Mutating a nanobody against fungal TOM20

The target is TOM20 from Pezizomycotina fungi, a receptor that recognises proteins bound for import into mitochondria.

Target sequence: MERAVKEEAEAQGAMQREVIKKVVQQAKDEGFPTDLEDKESYFMSQVAQGEALTGEDPIEAALCFYKALKVYPQPKDLISIYDKTVPKEVLEILAEMVALDAGLKLGTFTGEGAPAESHGVE

Starting nanobody, 124 residues: QVQLVESGGGLVQAGGSLRLSCAASRRDIDLYAMAWFRQAPGKEREFVAKILPDGLFTTYGDSVKGRFTISRDNAEYLVYLQMDSLKPEDTAVYYCAAIRILRATNRAEEYDYWGQGTQVTVSS

Predicted structure:
Amino acid sequence: MERAVKEEAEAQGAMQREVIKKVVQQAKDEGFPTDLEDKESYFMSQVAQGEALTGEDPIEAALCFYKALKVYPQPKDLISIYDKTVPKEVLEILAEMVALDAGLKLGTFTGEGAPAESHGVE
Amino acid sequence: QVQLVESGGGLVQAGGSLRLSCAASRRDIDLYAMAWFRQAPGKEREFVAKILPDGLFTTYGDSVKGRFTISRDNAEYLVYLQMDSLKPEDTAVYYCAAIRILRATNRAEEYDYWGQGTQVTVSS
Repeated sequence: MERAVKEEAEAQGAMQREVIKKVVQQAKDEGFPTDLEDKESYFMSQVAQGEALTGEDPIEAALCFYKALKVYPQPKDLISIYDKTVPKEVLEILAEMVALDAGLKLGTFTGEGAPAESHGVE
Repeated sequence: QVQLVESGGGLVQAGGSLRLSCAASRRDIDLYAMAWFRQAPGKEREFVAKILPDGLFTTYGDSVKGRFTISRDNAEYLVYLQMDSLKPEDTAVYYCAAIRILRATNRAEEYDYWGQGTQVTVSS
């Protein structure tokens, strides 16, 4: 009984990670706006949608917050805001999404080291 | 709770400029989108401008874009509205409003906190 519950939990976690990989890749394939005015509109739409989905669909909520991060001028500042305002369940999923995106090297949030490490010079 | 107090309104000739200020409570301002709305006599409250906590993402109503500039100083808990090239149709009571950043919107009915308003009168 305990082993069967643990195995089911591990299988659900593996399925969740596969869904996360798919939706992040789909978002990257769709692309993100580059003009400042389009970025503002996109940002507002994504955070509004993410807020509405919080408590309903944590993966879709996290995806919206991930998309908003991609266009926000200072991603680290936005992560600090998320940390104060977004439920932990959504934040944990968001951290997995950010980890799949090398262009979002946010250090402590993803657990990655500083990307500007010297190549043996330091 | 967030408390908001506007100042800087007054009488100005068309073509002139005014700067409105909104003093916010000292806590949690960096979690809020800040906005200006205005209401002319006999009209519904109209969205003027909105600014997110980073100070870079700004949104303007069509009637004021290019003439008004919103800015904020989070360290001093202040939000500003610089109004240039003023027209008689800009005459209204101007309100400062605040909403949590993740619920930010251009819709007045969604905002949680409001100032008392400051009168701007633009004469021809």

The site is mostly helical. It includes the target's hydrophobic F43, M44, V47, F65, I81 and Y82, a loop carrying Y72 and P73, and charged residues such as E40, E51 and D77. Numbering is sequential along each chain, with no antibody scheme applied. All structures and outcomes here are computed, and none is measured. Mutations are always in the binder, and each variant is built on the baseline, the best design so far.

Here L56V with R100E is examined. Predicted binding is enhanced. In CDR2, L56 rests on target P73, while the shorter, branched V56 also touches target L36. In CDR3, R100 only grazes target T85, and E100 has no steady partner. The added hydrophobic contact may help, though the charge reversal could also matter. Both mutations enter the baseline.

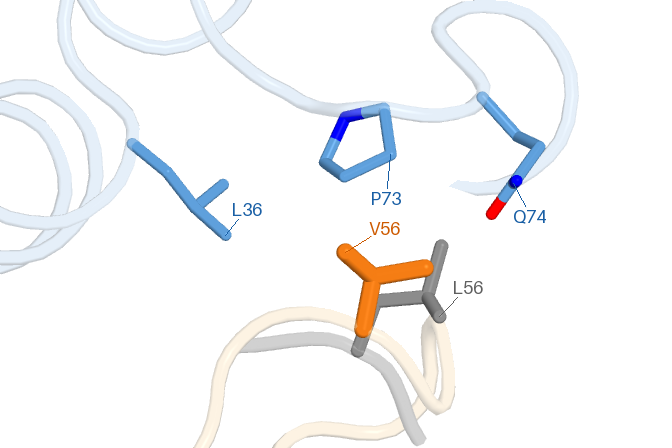
L56V beside target L36, P73 and Q74, with the old side chain gray, the new one orange and target residues blue. Only one of the repeated predictions is pictured each time, with dashes for its possible hydrogen bonds; the text follows the consensus of the predictions, so the two can differ.

For the D54E and L102N variant, the interface is predicted to bind far worse. D54 in CDR2 makes a backbone hydrogen bond to target Y72 and lies against Y72 and P73. L102 in CDR3 sits on target V47 and F65. The variant has no reliable pose, so its contacts are unknown, but a polar amide is probably a poor match for that greasy patch.

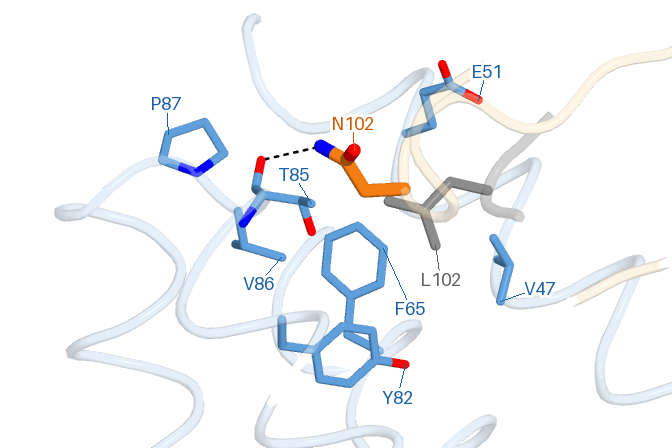
L102N among target V47, E51, F65 and Y82.

The D54Q and L102W variant probably binds much less strongly. Again the model cannot place the binder with confidence. Tryptophan is hydrophobic but may be too bulky beside target V47 and F65, or the longer, neutral glutamine may upset the fit at target Y72.

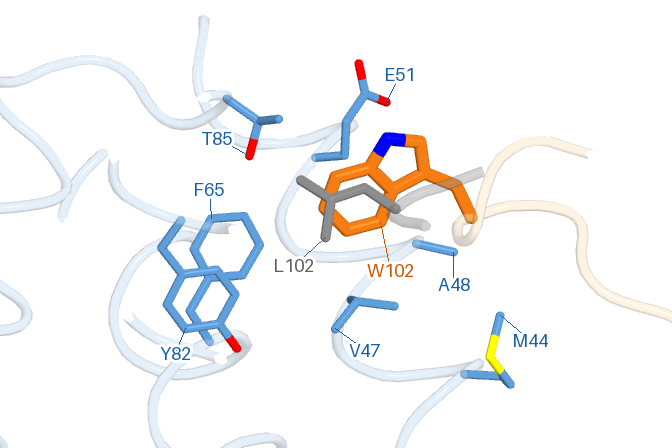
L102W among target M44, V47, E51, F65 and Y82.

Let's talk about L52D with P53R. The pair badly hurts predicted binding, leaving no dependable pose. In the baseline's CDR2, L52 covers target F43 and M44, and P53 brushes target Y72. A charge against that nonpolar surface would be costly to bury, and losing proline may loosen the loop.

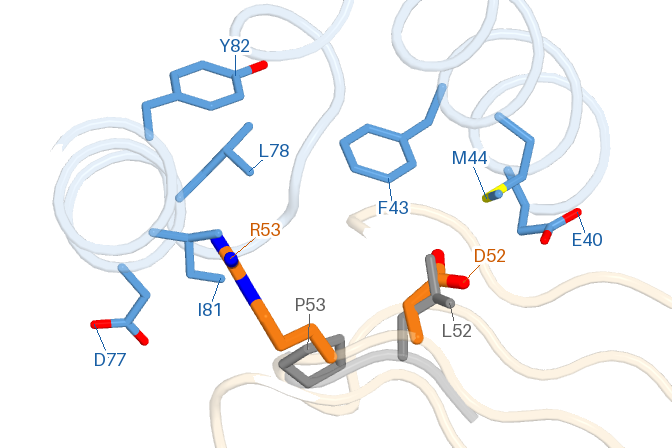
L52D and P53R laid onto the baseline pose, near target F43, M44, D77 and I81.

Assuming the binder acquires L31D and P53L, the complex is expected to be far less stable. L31 in CDR1 leans on target I81 and K84. Aspartate could in principle pair with the lysine, but it offers the isoleucine little, and P53L removes the proline's constraint. With no trustworthy pose, the causes cannot be separated.

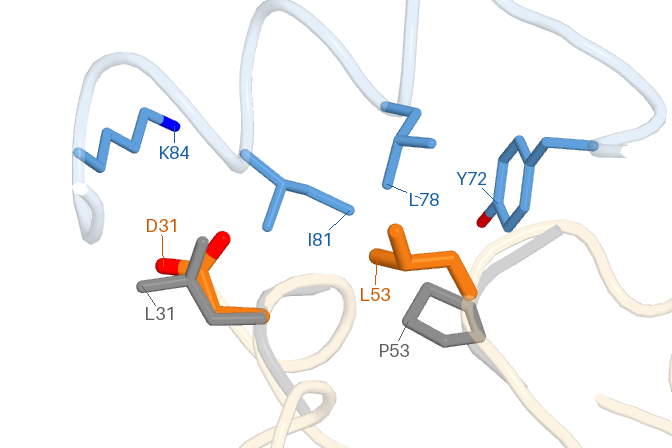
L31D and P53L laid onto the baseline pose, near target Y72, I81 and K84.

If I101L and L102F go ahead, the baseline is predicted to be outperformed. L101 keeps the contacts of I101 with target F43 and I81. F102 keeps target V47 and F65 and extends to E51, Y82 and V86. The flat aromatic ring plausibly fills this patch more fully than leucine, although it is not tested alone. Both mutations are carried forward.

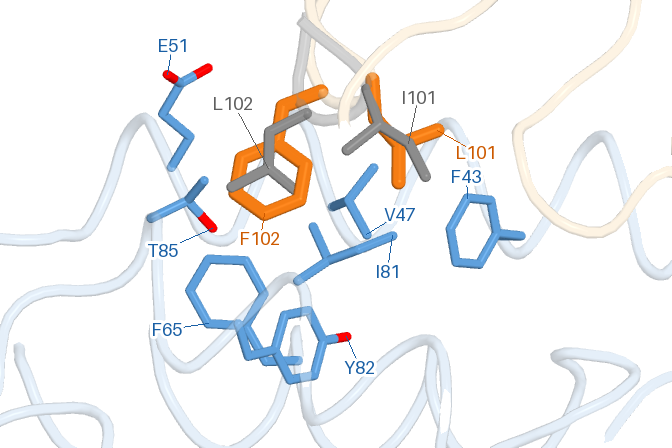
I101L and L102F against target F43, V47, F65, I81 and Y82.

Here G55P with R107S is examined. Predicted binding is essentially unaffected. Neither position 55 in CDR2 nor 107 in CDR3 holds a steady target contact, before or after. Elsewhere, framework K65 gains a salt bridge to target E37 and F102 reaches target T85, without evident benefit. The baseline stands.

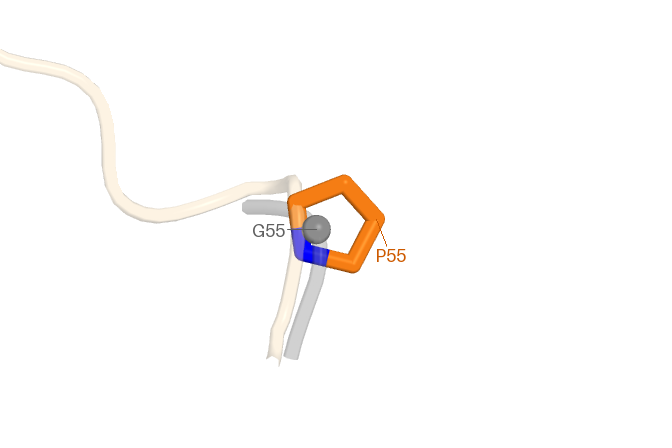
G55P, with no target residue close enough to draw.

For the P53L and F102N variant, modelled binding is far worse. P53 now rests on target I81 in the baseline, and F102 spans the patch around target V47, F65 and Y82. No convincing pose survives. Both substitutions have appeared in earlier heavy losses, and trading the ring for a small amide presumably gives up much hydrophobic burial.

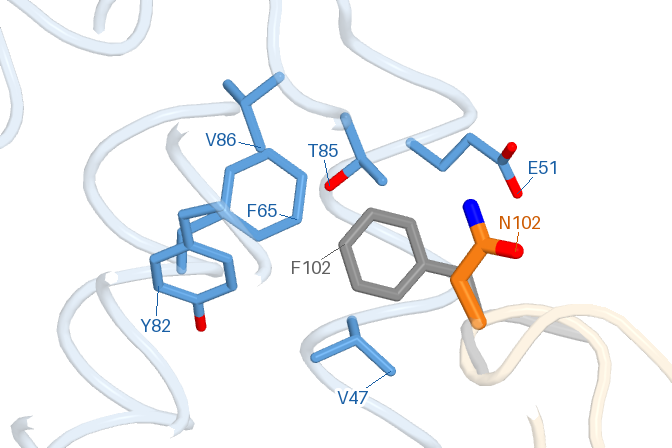
F102N laid onto the baseline pose, among target V47, F65, Y82 and V86.

The D54P and F57N variant probably binds far less strongly, and its placement is uncertain. F57 in CDR2 nestles among target L36, K39, E40, F43, Y72 and P73, a space asparagine is unlikely to fill. Proline at 54 also restricts the backbone where it bonds to target Y72.

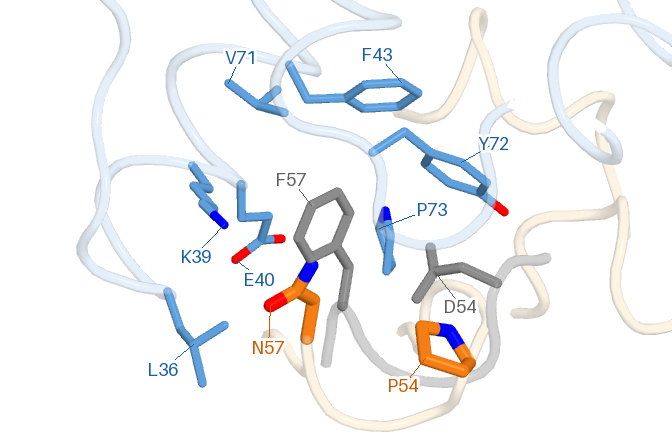
D54P and F57N near target L36, E40, F43, Y72 and P73.

Let's talk about D54F with T58H. Predicted binding suffers heavily, and no pose is credible. Both mutations put rings in place of small CDR2 side chains, one against target Y72 and P73, the other at the fringe of target E40. Crowding or a distorted loop could be responsible.

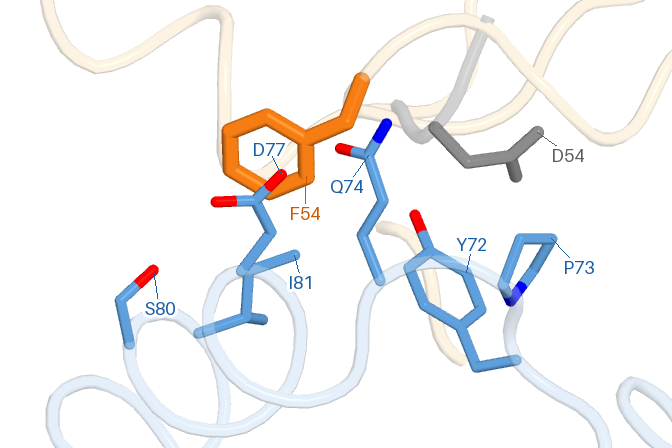
D54F near target Y72, P73, Q74 and D77.

Assuming the binder acquires L52V and D54V, the modelled complex is much less stable. No firm pose emerges. Valine may be too short to cover target F43 and M44 from position 52, and its branching may not suit the loop at 54, beside target Y72.

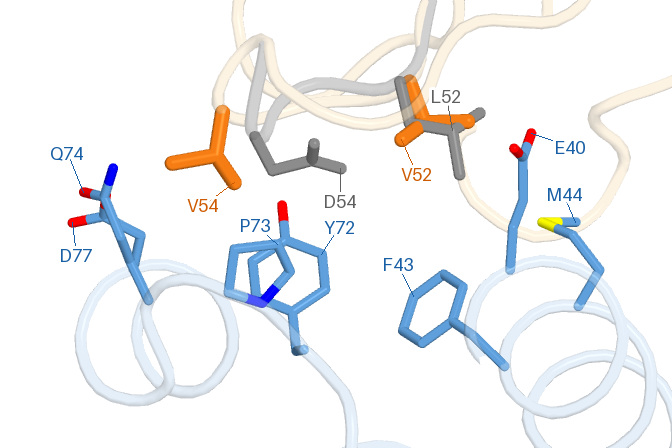
L52V and D54V laid onto the baseline pose, near target F43, M44, Y72 and P73.

If P53I and L101I go ahead, the baseline is predicted to remain by far the better binder. I53 keeps target I81 and adds Y72, but its neighbour D54 loses its hydrogen bond and packing at the target's Y72–P73 loop and sits near the like-charged target D77. I101 loses target F43 and only skims M44 and I81. New contacts from L31 to target T85 and V56 to target Y72 do not compensate. Since isoleucine served at 101 in earlier baselines, a CDR2 shift on losing proline is the likelier cause.

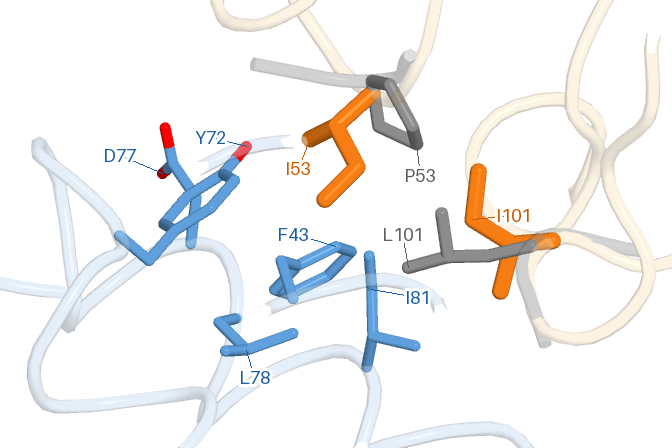
P53I and L101I near target F43, Y72, D77 and I81.

Here D54N with T58S is examined. Predicted binding is diminished. N54 preserves the backbone hydrogen bond and packing of D54, and S58 gains a backbone hydrogen bond to target E40, which T58 hardly touches. However, binder K50 loses its salt bridge to E40, which may outweigh that gain.

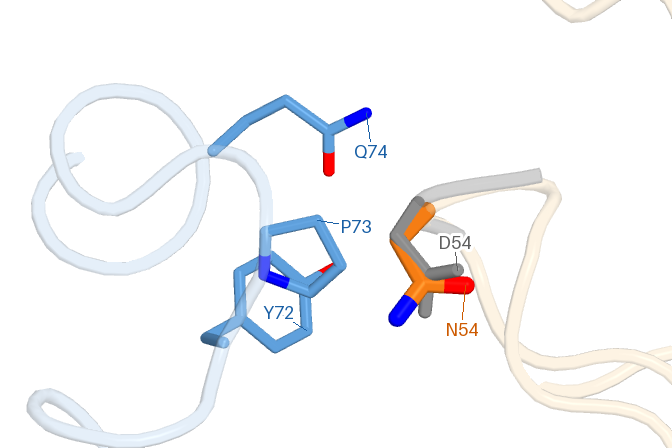
D54N beside target Y72, P73 and Q74.

For the G55P and T58S variant, the interface is predicted to bind better. P55 has no steady contact, and S58, like T58, only brushes target E40. F102 gains target T85, but L52 loses target M44, and D54 and E100 approach the like charges of target D77 and E51. These contacts do not explain the gain, though proline might stiffen CDR2 usefully. Each mutation has appeared with another partner without improvement, so neither takes sole credit. Both join the baseline.

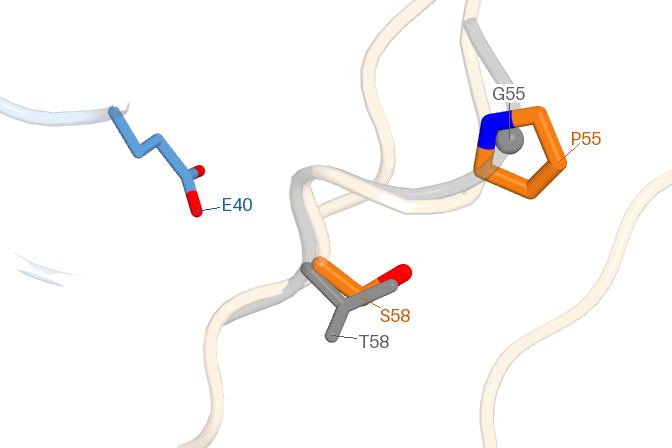
G55P and T58S, with target E40.

The L52F and L101V variant probably binds much less strongly. Both baseline leucines touch target F43, and L101 also meets target I81. The model settles on no clear pose. Enlarging one and shrinking the other may spoil their shared fit despite keeping both hydrophobic.

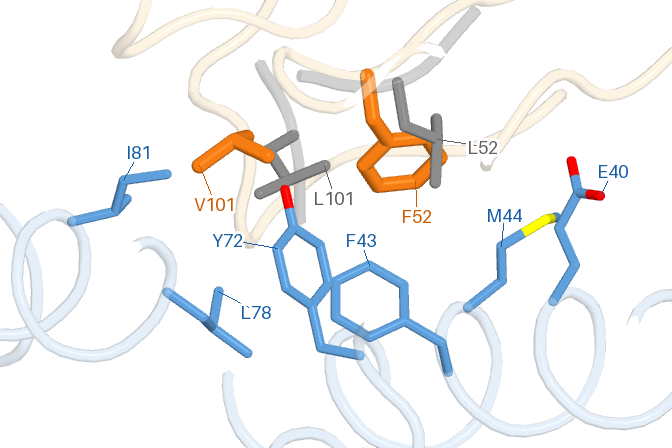
L52F and L101V near target F43, M44 and I81.

The best design overall carries G55P, L56V, T58S, R100E, I101L and L102F. Its interface is confidently modelled, and it is predicted to bind far better than the start.

Final sequence: QVQLVESGGGLVQAGGSLRLSCAASRRDIDLYAMAWFRQAPGKEREFVAKILPDPVFSTYGDSVKGRFTISRDNAEYLVYLQMDSLKPEDTAVYYCAAIELFRATNRAEEYDYWGQGTQVTVSS

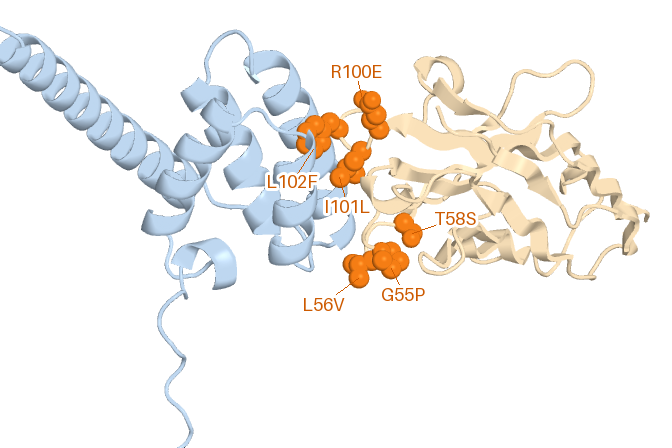
The final complex, with the target pale blue, the binder pale orange and side chains that differ from the start as orange spheres.

The predictions favor a closely fitted hydrophobic face built from CDR2 and CDR3. That means phenylalanine at binder 102 on target V47, F65 and Y82, another at 57 between target L36, F43 and Y72, and leucines at 52 and 101 on target F43. Around them, L31 and P53 meet target I81, V56 meets target L36 and P73, and A104 meets target M44. The polar anchors are the backbone bond from D54 to target Y72, and K50 and T59 pairing with target E40.

Since mutations come in pairs, the cautions are inferences. The predictions argue against polar or charged residues at 31, 52, 57 and 102, tryptophan at 102, and resizing the leucines at 52 and 101. They also favor keeping P53 and D54, as every variant replacing either fares worse, with the one carrying the similarly sized N54 losing least.